Binding a helix and a strand edge on a bacterial EndoU domain with an antibody Fv

A site built from a helix and an exposed strand asks for two kinds of chemistry at once. Its hydrophobic side chains need covering, while its backbone groups and scattered charges need partners to replace the water they lose. The site considered here lay on a bacterial EndoU nuclease domain-containing protein from Flavobacteriaceae, and the sequence used may represent only one domain.

Target sequence: MLPRNWSLERIKEEVAWVYENTVAKGVDPDFINSKGHKFYDGLTSEKSFRIRIEIKNENIINAHPKL

Starting Fv: VH: QVQLQESGPGLVKPSETLSLTCTVSGGSISSSNSNWGWIRQPPGKGLEWIGSIFYIEYTNYNPSLKSRVTISVDTSKNQFSLKMNSMTAADTAVYYCARGEPPSESEEVFFGNNYFAYWGQGTLVTVSS VL: QSALTQPPSVSGAPGQRVAISCTGSSAKIRISNNVHWYQQLPRTAPKLLIYGNDERASGVPDRFSGSQSGTSASLVITGLQPEDEADYFCQSTDFLSFPAVFGTGTKVTVL

Modelled complex:
Amino acid sequence: MLPRNWSLERIKEEVAWVYENTVAKGVDPDFINSKGHKFYDGLTSEKSFRIRIEIKNENIINAHPKL
Amino acid sequence: QVQLQESGPGLVKPSETLSLTCTVSGGSISSSNSNWGWIRQPPGKGLEWIGSIFYIEYTNYNPSLKSRVTISVDTSKNQFSLKMNSMTAADTAVYYCARGEPPSESEEVFFGNNYFAYWGQGTLVTVSS
Amino acid sequence: QSALTQPPSVSGAPGQRVAISCTGSSAKIRISNNVHWYQQLPRTAPKLLIYGNDERASGVPDRFSGSQSGTSASLVITGLQPEDEADYFCQSTDFLSFPAVFGTGTKVTVL
């Protein structure tokens, strides 16, 4: 599910927000998959829902809403 | 297996608009875990990414081409399209459509970095008087 | 278009090892930590070999491997075979902000 009123720029800003408040702060991952990819769940800046960020080798490779 | 096929004119006059369509089979263009891209290759030269569309509505374009490129999706026909305005001889190239996928096991994709796992065979577009 | 830098050509005899580098070409054109590699046989579409720096695509032999370190990425072919003679392109992707930047391409010749 994608918020219909969000622009691409807003999506990028919110993913960066979640990254800065989870990964960048050294928070433990919420889940690690069989390939060792780390997943971090964080609230959007307005605390409206969670975004899950997927990290491989310290890089964001995906993000999606976790409603 | 997902397959892609480009279609459109092989010859375009200078200053006119190129319109190409990519028909997708063996999978849905509405898939939330992939995106759809256009890449071109001038004869004997390298690859240039033109743009991509993901989650059926979010577009991202090569900054050098952005002012004259539009990518769109027709879900009812399982197709996506490229329009490129103001064609010149420098735009002569083989045009490929491709399916990008995030390097992720997730079935839910908001957006992601993409490699192009499936490519069409390519169609040569010549810009000539 | 801006492109990542690759050597124009490399060569090796059957059974040997070749390596192809992929590096940034300017302050604005840099290698990310998310690099992919494609093989293009003559008069065909590119084919994915390596994604996510080091993961082989389905059906790609073990003799192809990829790596990324800071400012560069590398594709290595060991046990070089005649059918490996092709053009090879790297691609660096960023998370939605500046997508697919391809390398200039490397022709591999099998002697």

All structures were computed, as was each verdict on whether a mutation strengthened, weakened or preserved binding; nothing was measured. Binder residues are marked HC (heavy chain) or LC (light chain), and unmarked residues belong to the target. Numbering runs sequentially along each chain and follows no antibody scheme.

In the starting model, CDR-H3 formed backbone hydrogen bonds with the strand at I61 and A63, while CDR-H2 covered L2 and helix residues L8 and I11. CDR-L3 bridged helix and strand, CDR-L1 met N59, and acidic CDR-L2 residues paired with K35 and K56. A script chose the mutations, and each variant was built on and compared with the current lead, the best design up to that point.

The first variant, HC P103V, replaced a CDR-H3 proline that rested against I61. It was predicted to improve binding and became the current lead. Valine kept the contact, HC S104 settled against I61 and N62, and HC E105 gained a salt bridge to K35, although HC F111 lost its packing against A63. Removing the proline ring may have let the loop fit the strand more closely.

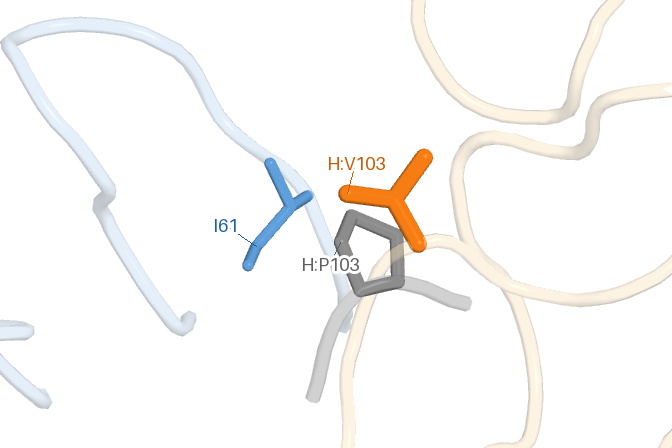
HC P103V beside I61, with the old side chain in gray, the new one in orange and target residues in blue. Here and below, any dashes link polar atoms that lie close in one sampled model; the description keeps to bonds found in a majority of the models.

HC N114T + LC I29K altered residues in CDR-H3 and CDR-L1, neither in steady contact with the target. Predicted binding was much stronger, and both mutations were carried forward. The new side chains also made no steady contact, but the interface shifted. HC N60 hydrogen-bonded to K12, framework residue HC K66 paired with E9, and HC F111 moved from I11 to K12, while LC D54 and LC E55 lost their salt bridges to K56. The effect was presumably indirect, and neither mutation could be credited alone.

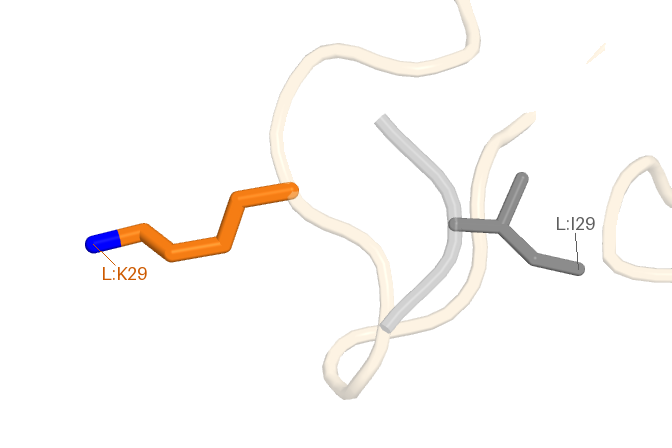
LC I29K, with the old binder laid onto the new pose and no target residue near enough to draw.

LC D94L exchanged a CDR-L3 aspartate that had no steady target contact. The mutation was predicted to impair binding severely and was discarded. Leucine made no steady contact either, yet LC R30 and LC N33 lost backbone hydrogen bonds to N59 and N57, respectively. The aspartate may have helped hold the light-chain loops in position.

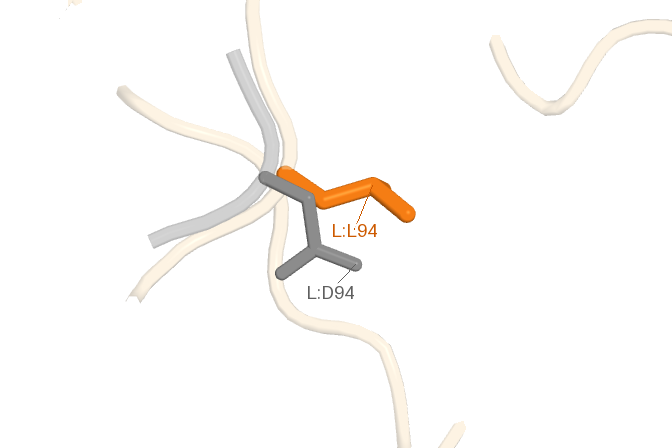
LC D94L, with no target residue close enough to be shown.

LC P99D changed another CDR-L3 residue lacking a steady partner on the target. It was predicted to boost binding and joined the current lead. The aspartate only grazed K12. A negative charge near that lysine could have helped, as could a freer backbone, but so faint a contact did not settle the cause.

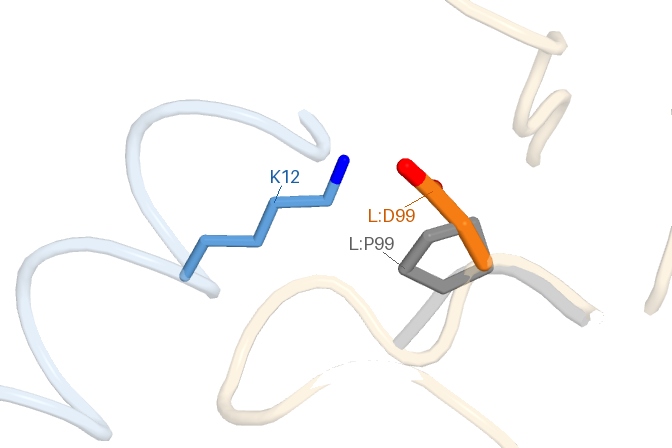
LC P99D and target residue K12.

HC S104T + HC N113L modified two strand-facing residues of CDR-H3. The serine hydrogen-bonded to E54 and touched I61 and N62, and the asparagine lay against I61, sharing a backbone hydrogen bond with it. Predicted binding was far weaker, so the pair was dropped. Leucine preserved the asparagine's contacts and threonine still bonded to E54, but threonine lost I61, and the hydrogen bond from HC E108 to H64 disappeared. Added bulk may have displaced the loop, though either mutation could have been responsible.

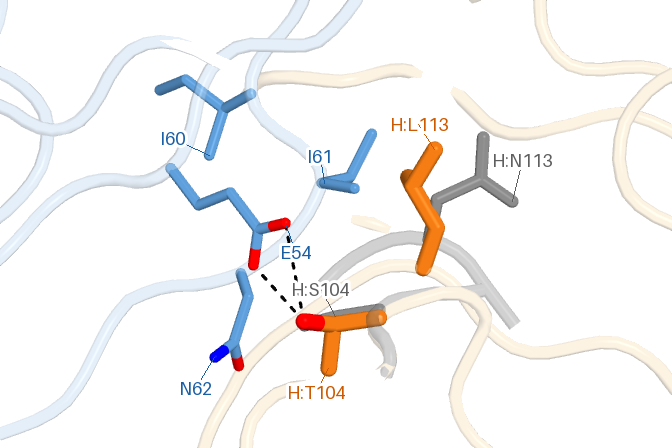
HC S104T + HC N113L with E54, I60, I61 and N62.

LC R30L + LC N34I made CDR-L1 more hydrophobic. The arginine had touched E58 and N59, bonding to the latter through its backbone, and the asparagine had touched K56 and I61 and hydrogen-bonded to the K56 backbone. The pair was predicted to diminish binding and was set aside. Leucine retained E58 and the backbone bond, whereas isoleucine lay against K56 and N59 without a hydrogen bond. This polar stretch of the target probably suited polar partners better, although the mutations were not separated.

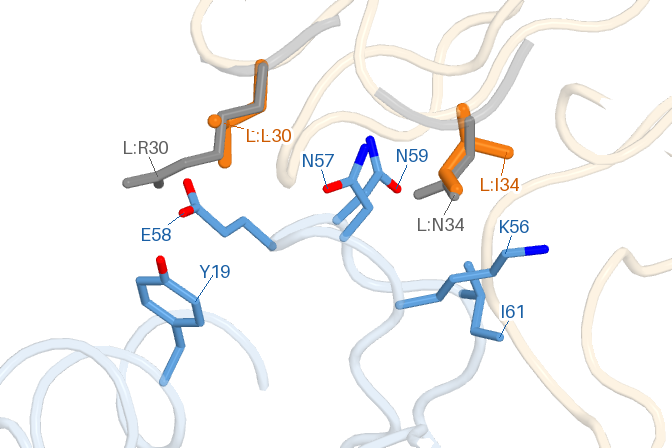
LC R30L + LC N34I with Y19, K56, N57, E58, N59 and I61.

LC F98Y added a hydroxyl to the CDR-L3 ring that contacted I60. Predicted binding was weaker, and phenylalanine was retained. Tyrosine lay against K12 instead of I60, and LC L96 lost A16. The hydroxyl may have been poorly accommodated beside the hydrophobic isoleucine, turning the ring away.

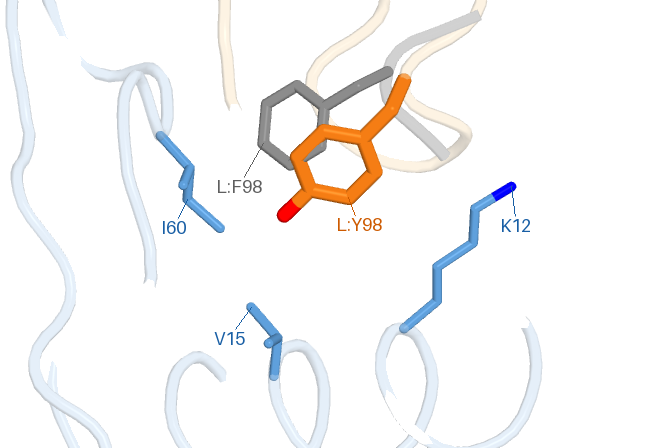
LC F98Y with K12, V15 and I60.

HC S104K placed a long, positive side chain where serine bonded to E54 and fitted against I61 and N62. It was predicted to impair binding greatly and was rejected. The complex could not be modelled with confidence, so no new contacts could be assigned. Although lysine complements E54 in charge, it may have been too large for the space.

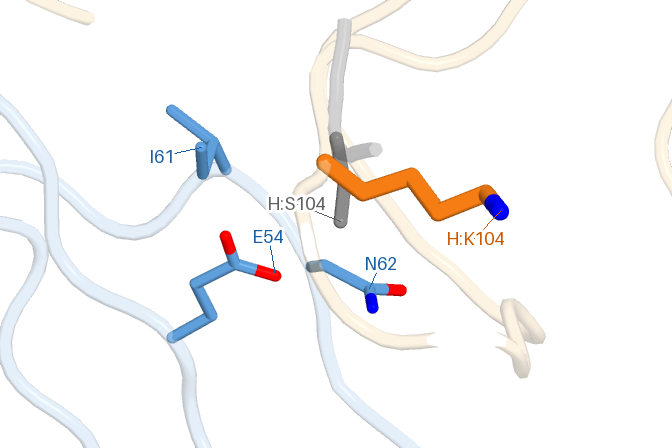
HC S104K with E54, I61 and N62.

HC E108M replaced a CDR-H3 glutamate that lay against H64, hydrogen-bonded to it, and bonded to N62 through its backbone. The variant was not kept, as predicted binding was weaker. Methionine preserved the packing and the backbone bond but lost the hydrogen bond to H64, suggesting that the carboxylate contributed more than shape.

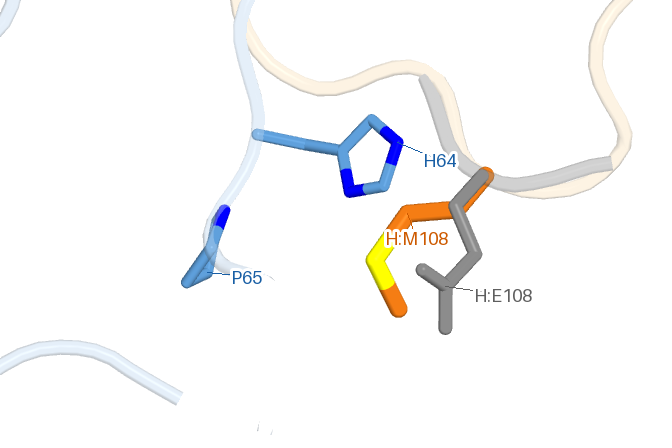
HC E108M with H64 and P65.

HC F110Y extended a CDR-H3 ring that sat among L2, I11 and H64, with its backbone bonded to N62. This was predicted to diminish binding sharply, and the current lead stood. Tyrosine kept L2, H64 and the backbone bond but traded I11 for P65, while HC F54 lost L8. A largely hydrophobic recess probably had little room for a hydroxyl, shifting the ring away from the helix.

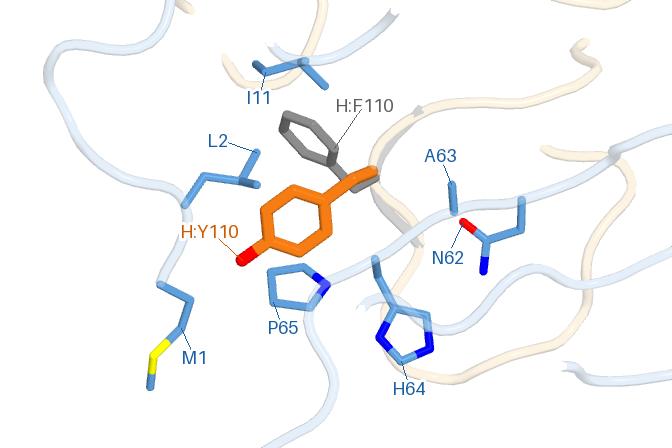
HC F110Y with M1, L2, I11, N62, A63, H64 and P65.

LC N34S shortened the asparagine that contacted I61 and K56 and bonded to the K56 backbone. The mutation was predicted to impair binding and went no further. Serine hydrogen-bonded to N59 instead, as did several other light-chain residues, while LC N33 lost a bond to the N57 backbone and LC F98 left I60. Together with the isoleucine variant, this suggested that the position needed both the polarity and the reach of asparagine.

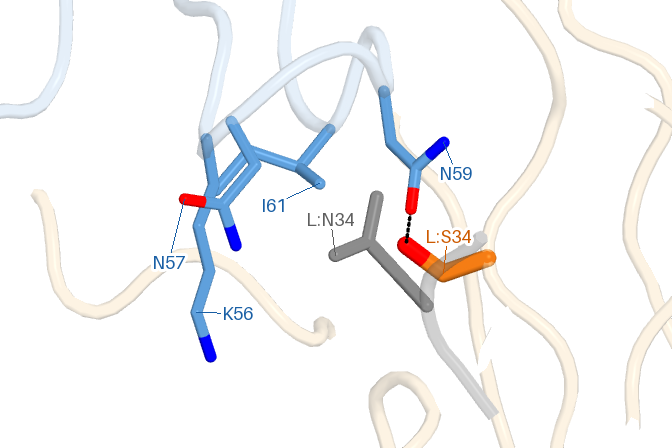
LC N34S with K56, N57, N59 and I61.

HC Y58V + HC S104N replaced the CDR-H2 tyrosine covering L2 and I11 together with the serine bonded to E54. Much weaker binding was predicted, and neither mutation was adopted. Valine touched only L8, which HC F54 no longer contacted. Asparagine met E54 and N62 without a hydrogen bond, and HC S106 also lost its bond to E54. Reduced hydrophobic cover and disrupted polar pairing were both plausible causes.

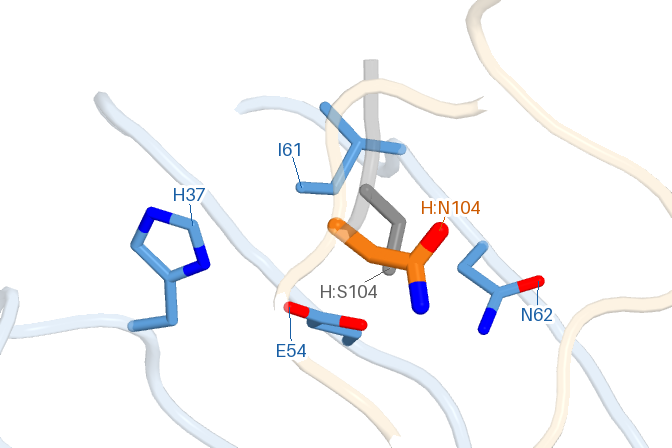
HC S104N with H37, E54, I61 and N62.

HC V103P + HC E105D restored the original proline beside I61 and shortened the glutamate paired with K35. The combination was predicted to diminish binding and was abandoned. Proline still touched I61 and aspartate kept the salt bridge, but HC S104 no longer lay against I61 and N62. This reversed a gain seen in the first variant and so pointed toward the proline, without excluding a cost from aspartate.

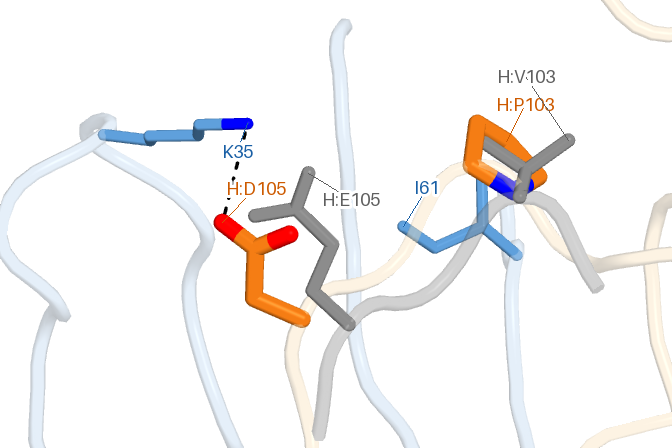
HC V103P + HC E105D with K35 and I61.

HC V103N + HC V109Y replaced CDR-H3 valines that contacted I61 and N62, respectively. Predicted binding was considerably weaker, and both valines stayed. Asparagine made only glancing contact with I61, while tyrosine remained against N62. Hydrogen bonds from HC S106 to E54 and from the HC F110 backbone to N62 were lost, despite a new one from HC S104 to N62. Either polarity beside I61 or the larger ring could have unsettled the loop.

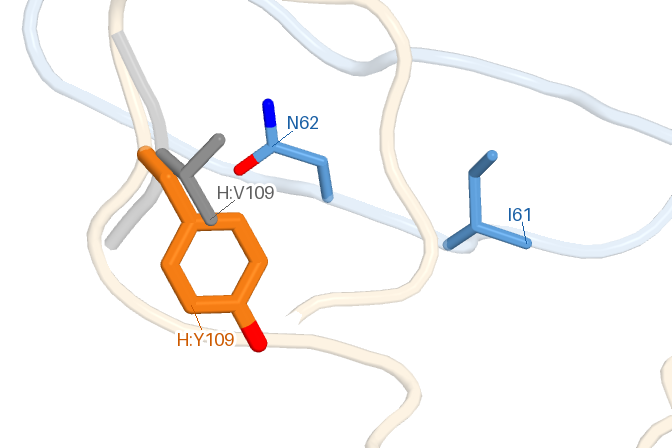
HC V109Y with I61 and N62.

HC F111I removed a ring that touched L8 and K12, at a residue sharing a backbone hydrogen bond with A63. Predicted binding was essentially unchanged, and the current lead was kept. Isoleucine lost L8 but preserved K12 and the backbone bond, while LC R30 gained a hydrogen bond to Y19. Backbone pairing and a hydrophobic side chain apparently sufficed here.

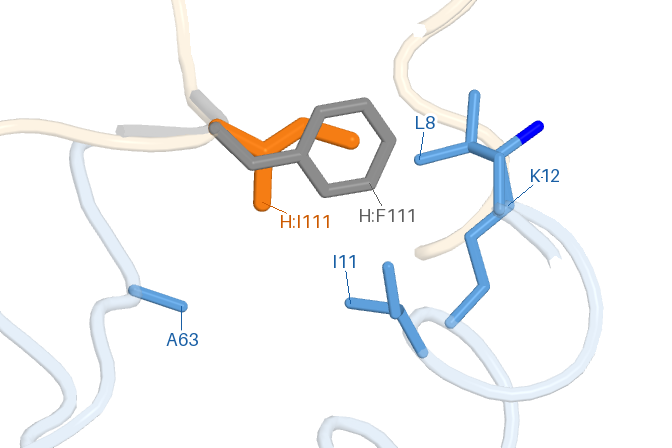
HC F111I with L8, I11, K12 and A63.

LC F98I substituted a branched aliphatic side chain for the ring against I60. It was predicted to impair binding markedly and was not retained. Isoleucine found no steady target contact, and LC N34 lost I61. Since tyrosine had also left I60, the position seemed to need a side chain both long-reaching and nonpolar.

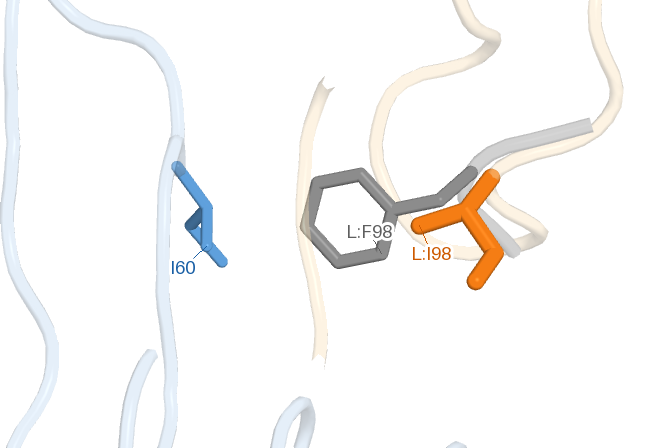
LC F98I and target residue I60.

LC L96A trimmed the CDR-L3 leucine that covered V15 and A16 on the helix. Predicted binding was weaker, so leucine remained. Alanine merely brushed K12, LC F95 lost I60, and LC R30 lost contacts with E58 and N59. A methyl group was probably too small to cover this patch and support the neighbouring contacts.

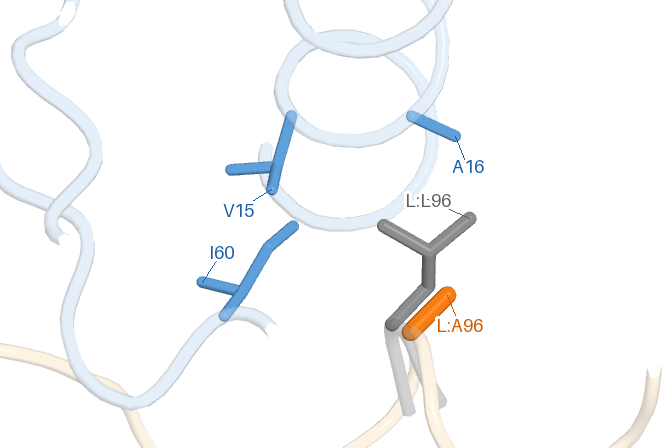
LC L96A with V15, A16 and I60.

HC S104N, this time alone, replaced the serine that bonded to E54 and touched I61 and N62. It was predicted to diminish binding substantially and was discarded. Asparagine retained only N62, and the bonds from HC S106 to E54 and from HC F110 to N62 were lost. This mutation could therefore have accounted for the earlier result with HC Y58V, leaving that mutation's effect unresolved. Every variant that enlarged the serine had fared poorly, consistent with a tight space.

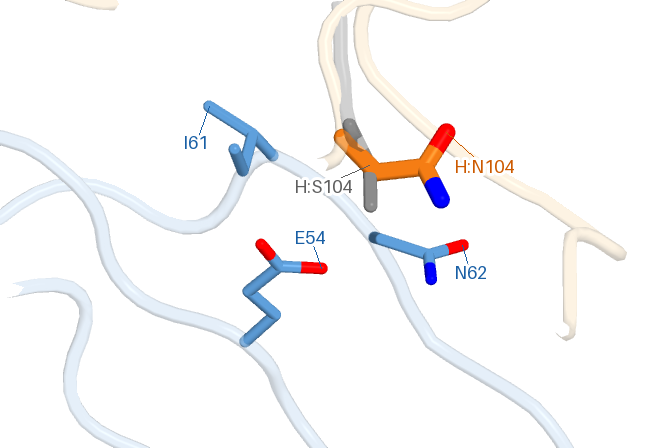
HC S104N alone, with E54, I61 and N62.

The best design overall carried HC P103V + HC N114T + LC I29K + LC P99D. Its interface was modelled with confidence, and its predicted binding was much stronger than that of the starting Fv.

Final Fv: VH: QVQLQESGPGLVKPSETLSLTCTVSGGSISSSNSNWGWIRQPPGKGLEWIGSIFYIEYTNYNPSLKSRVTISVDTSKNQFSLKMNSMTAADTAVYYCARGEPVSESEEVFFGNTYFAYWGQGTLVTVSS VL: QSALTQPPSVSGAPGQRVAISCTGSSAKKRISNNVHWYQQLPRTAPKLLIYGNDERASGVPDRFSGSQSGTSASLVITGLQPEDEADYFCQSTDFLSFDAVFGTGTKVTVL

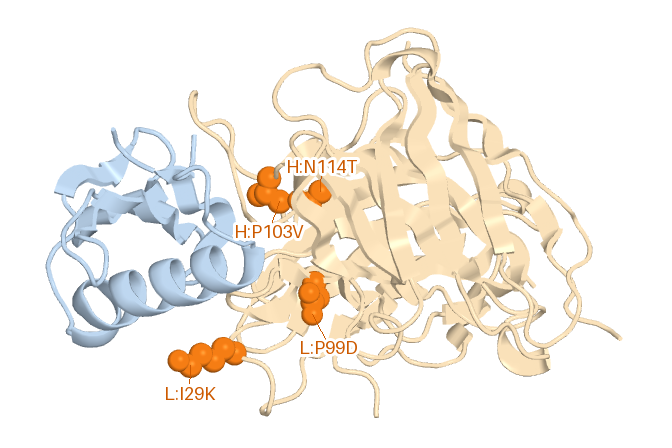
The whole final complex, with the target in pale blue, the binder in pale orange and side chains that differ from the start as orange spheres.

For this target, the predictions favored a CDR-H3 whose backbone bonded to the strand from I61 to A63, with valine rather than proline at HC 103 beside I61. They favored a small serine at HC 104 to meet E54, and glutamate at HC 108 to bond with H64. On the light chain, asparagine at LC 34 was preferred for reaching the K56 backbone.

The favored hydrophobic contacts were phenylalanine at HC 110 against L2, I11 and H64, phenylalanine at LC 98 against I60, and leucine at LC 96 over V15 and A16. HC 111 accepted either phenylalanine or isoleucine. Away from steady contact, the predictions favored aspartate at LC 94 and LC 99, and threonine at HC 114 together with lysine at LC 29. They argued against enlarging HC 104, adding a hydroxyl at HC 110 or LC 98, shrinking the hydrophobic side chains at LC 96 and LC 98, and assuming that a residue could be changed freely because it did not touch the target.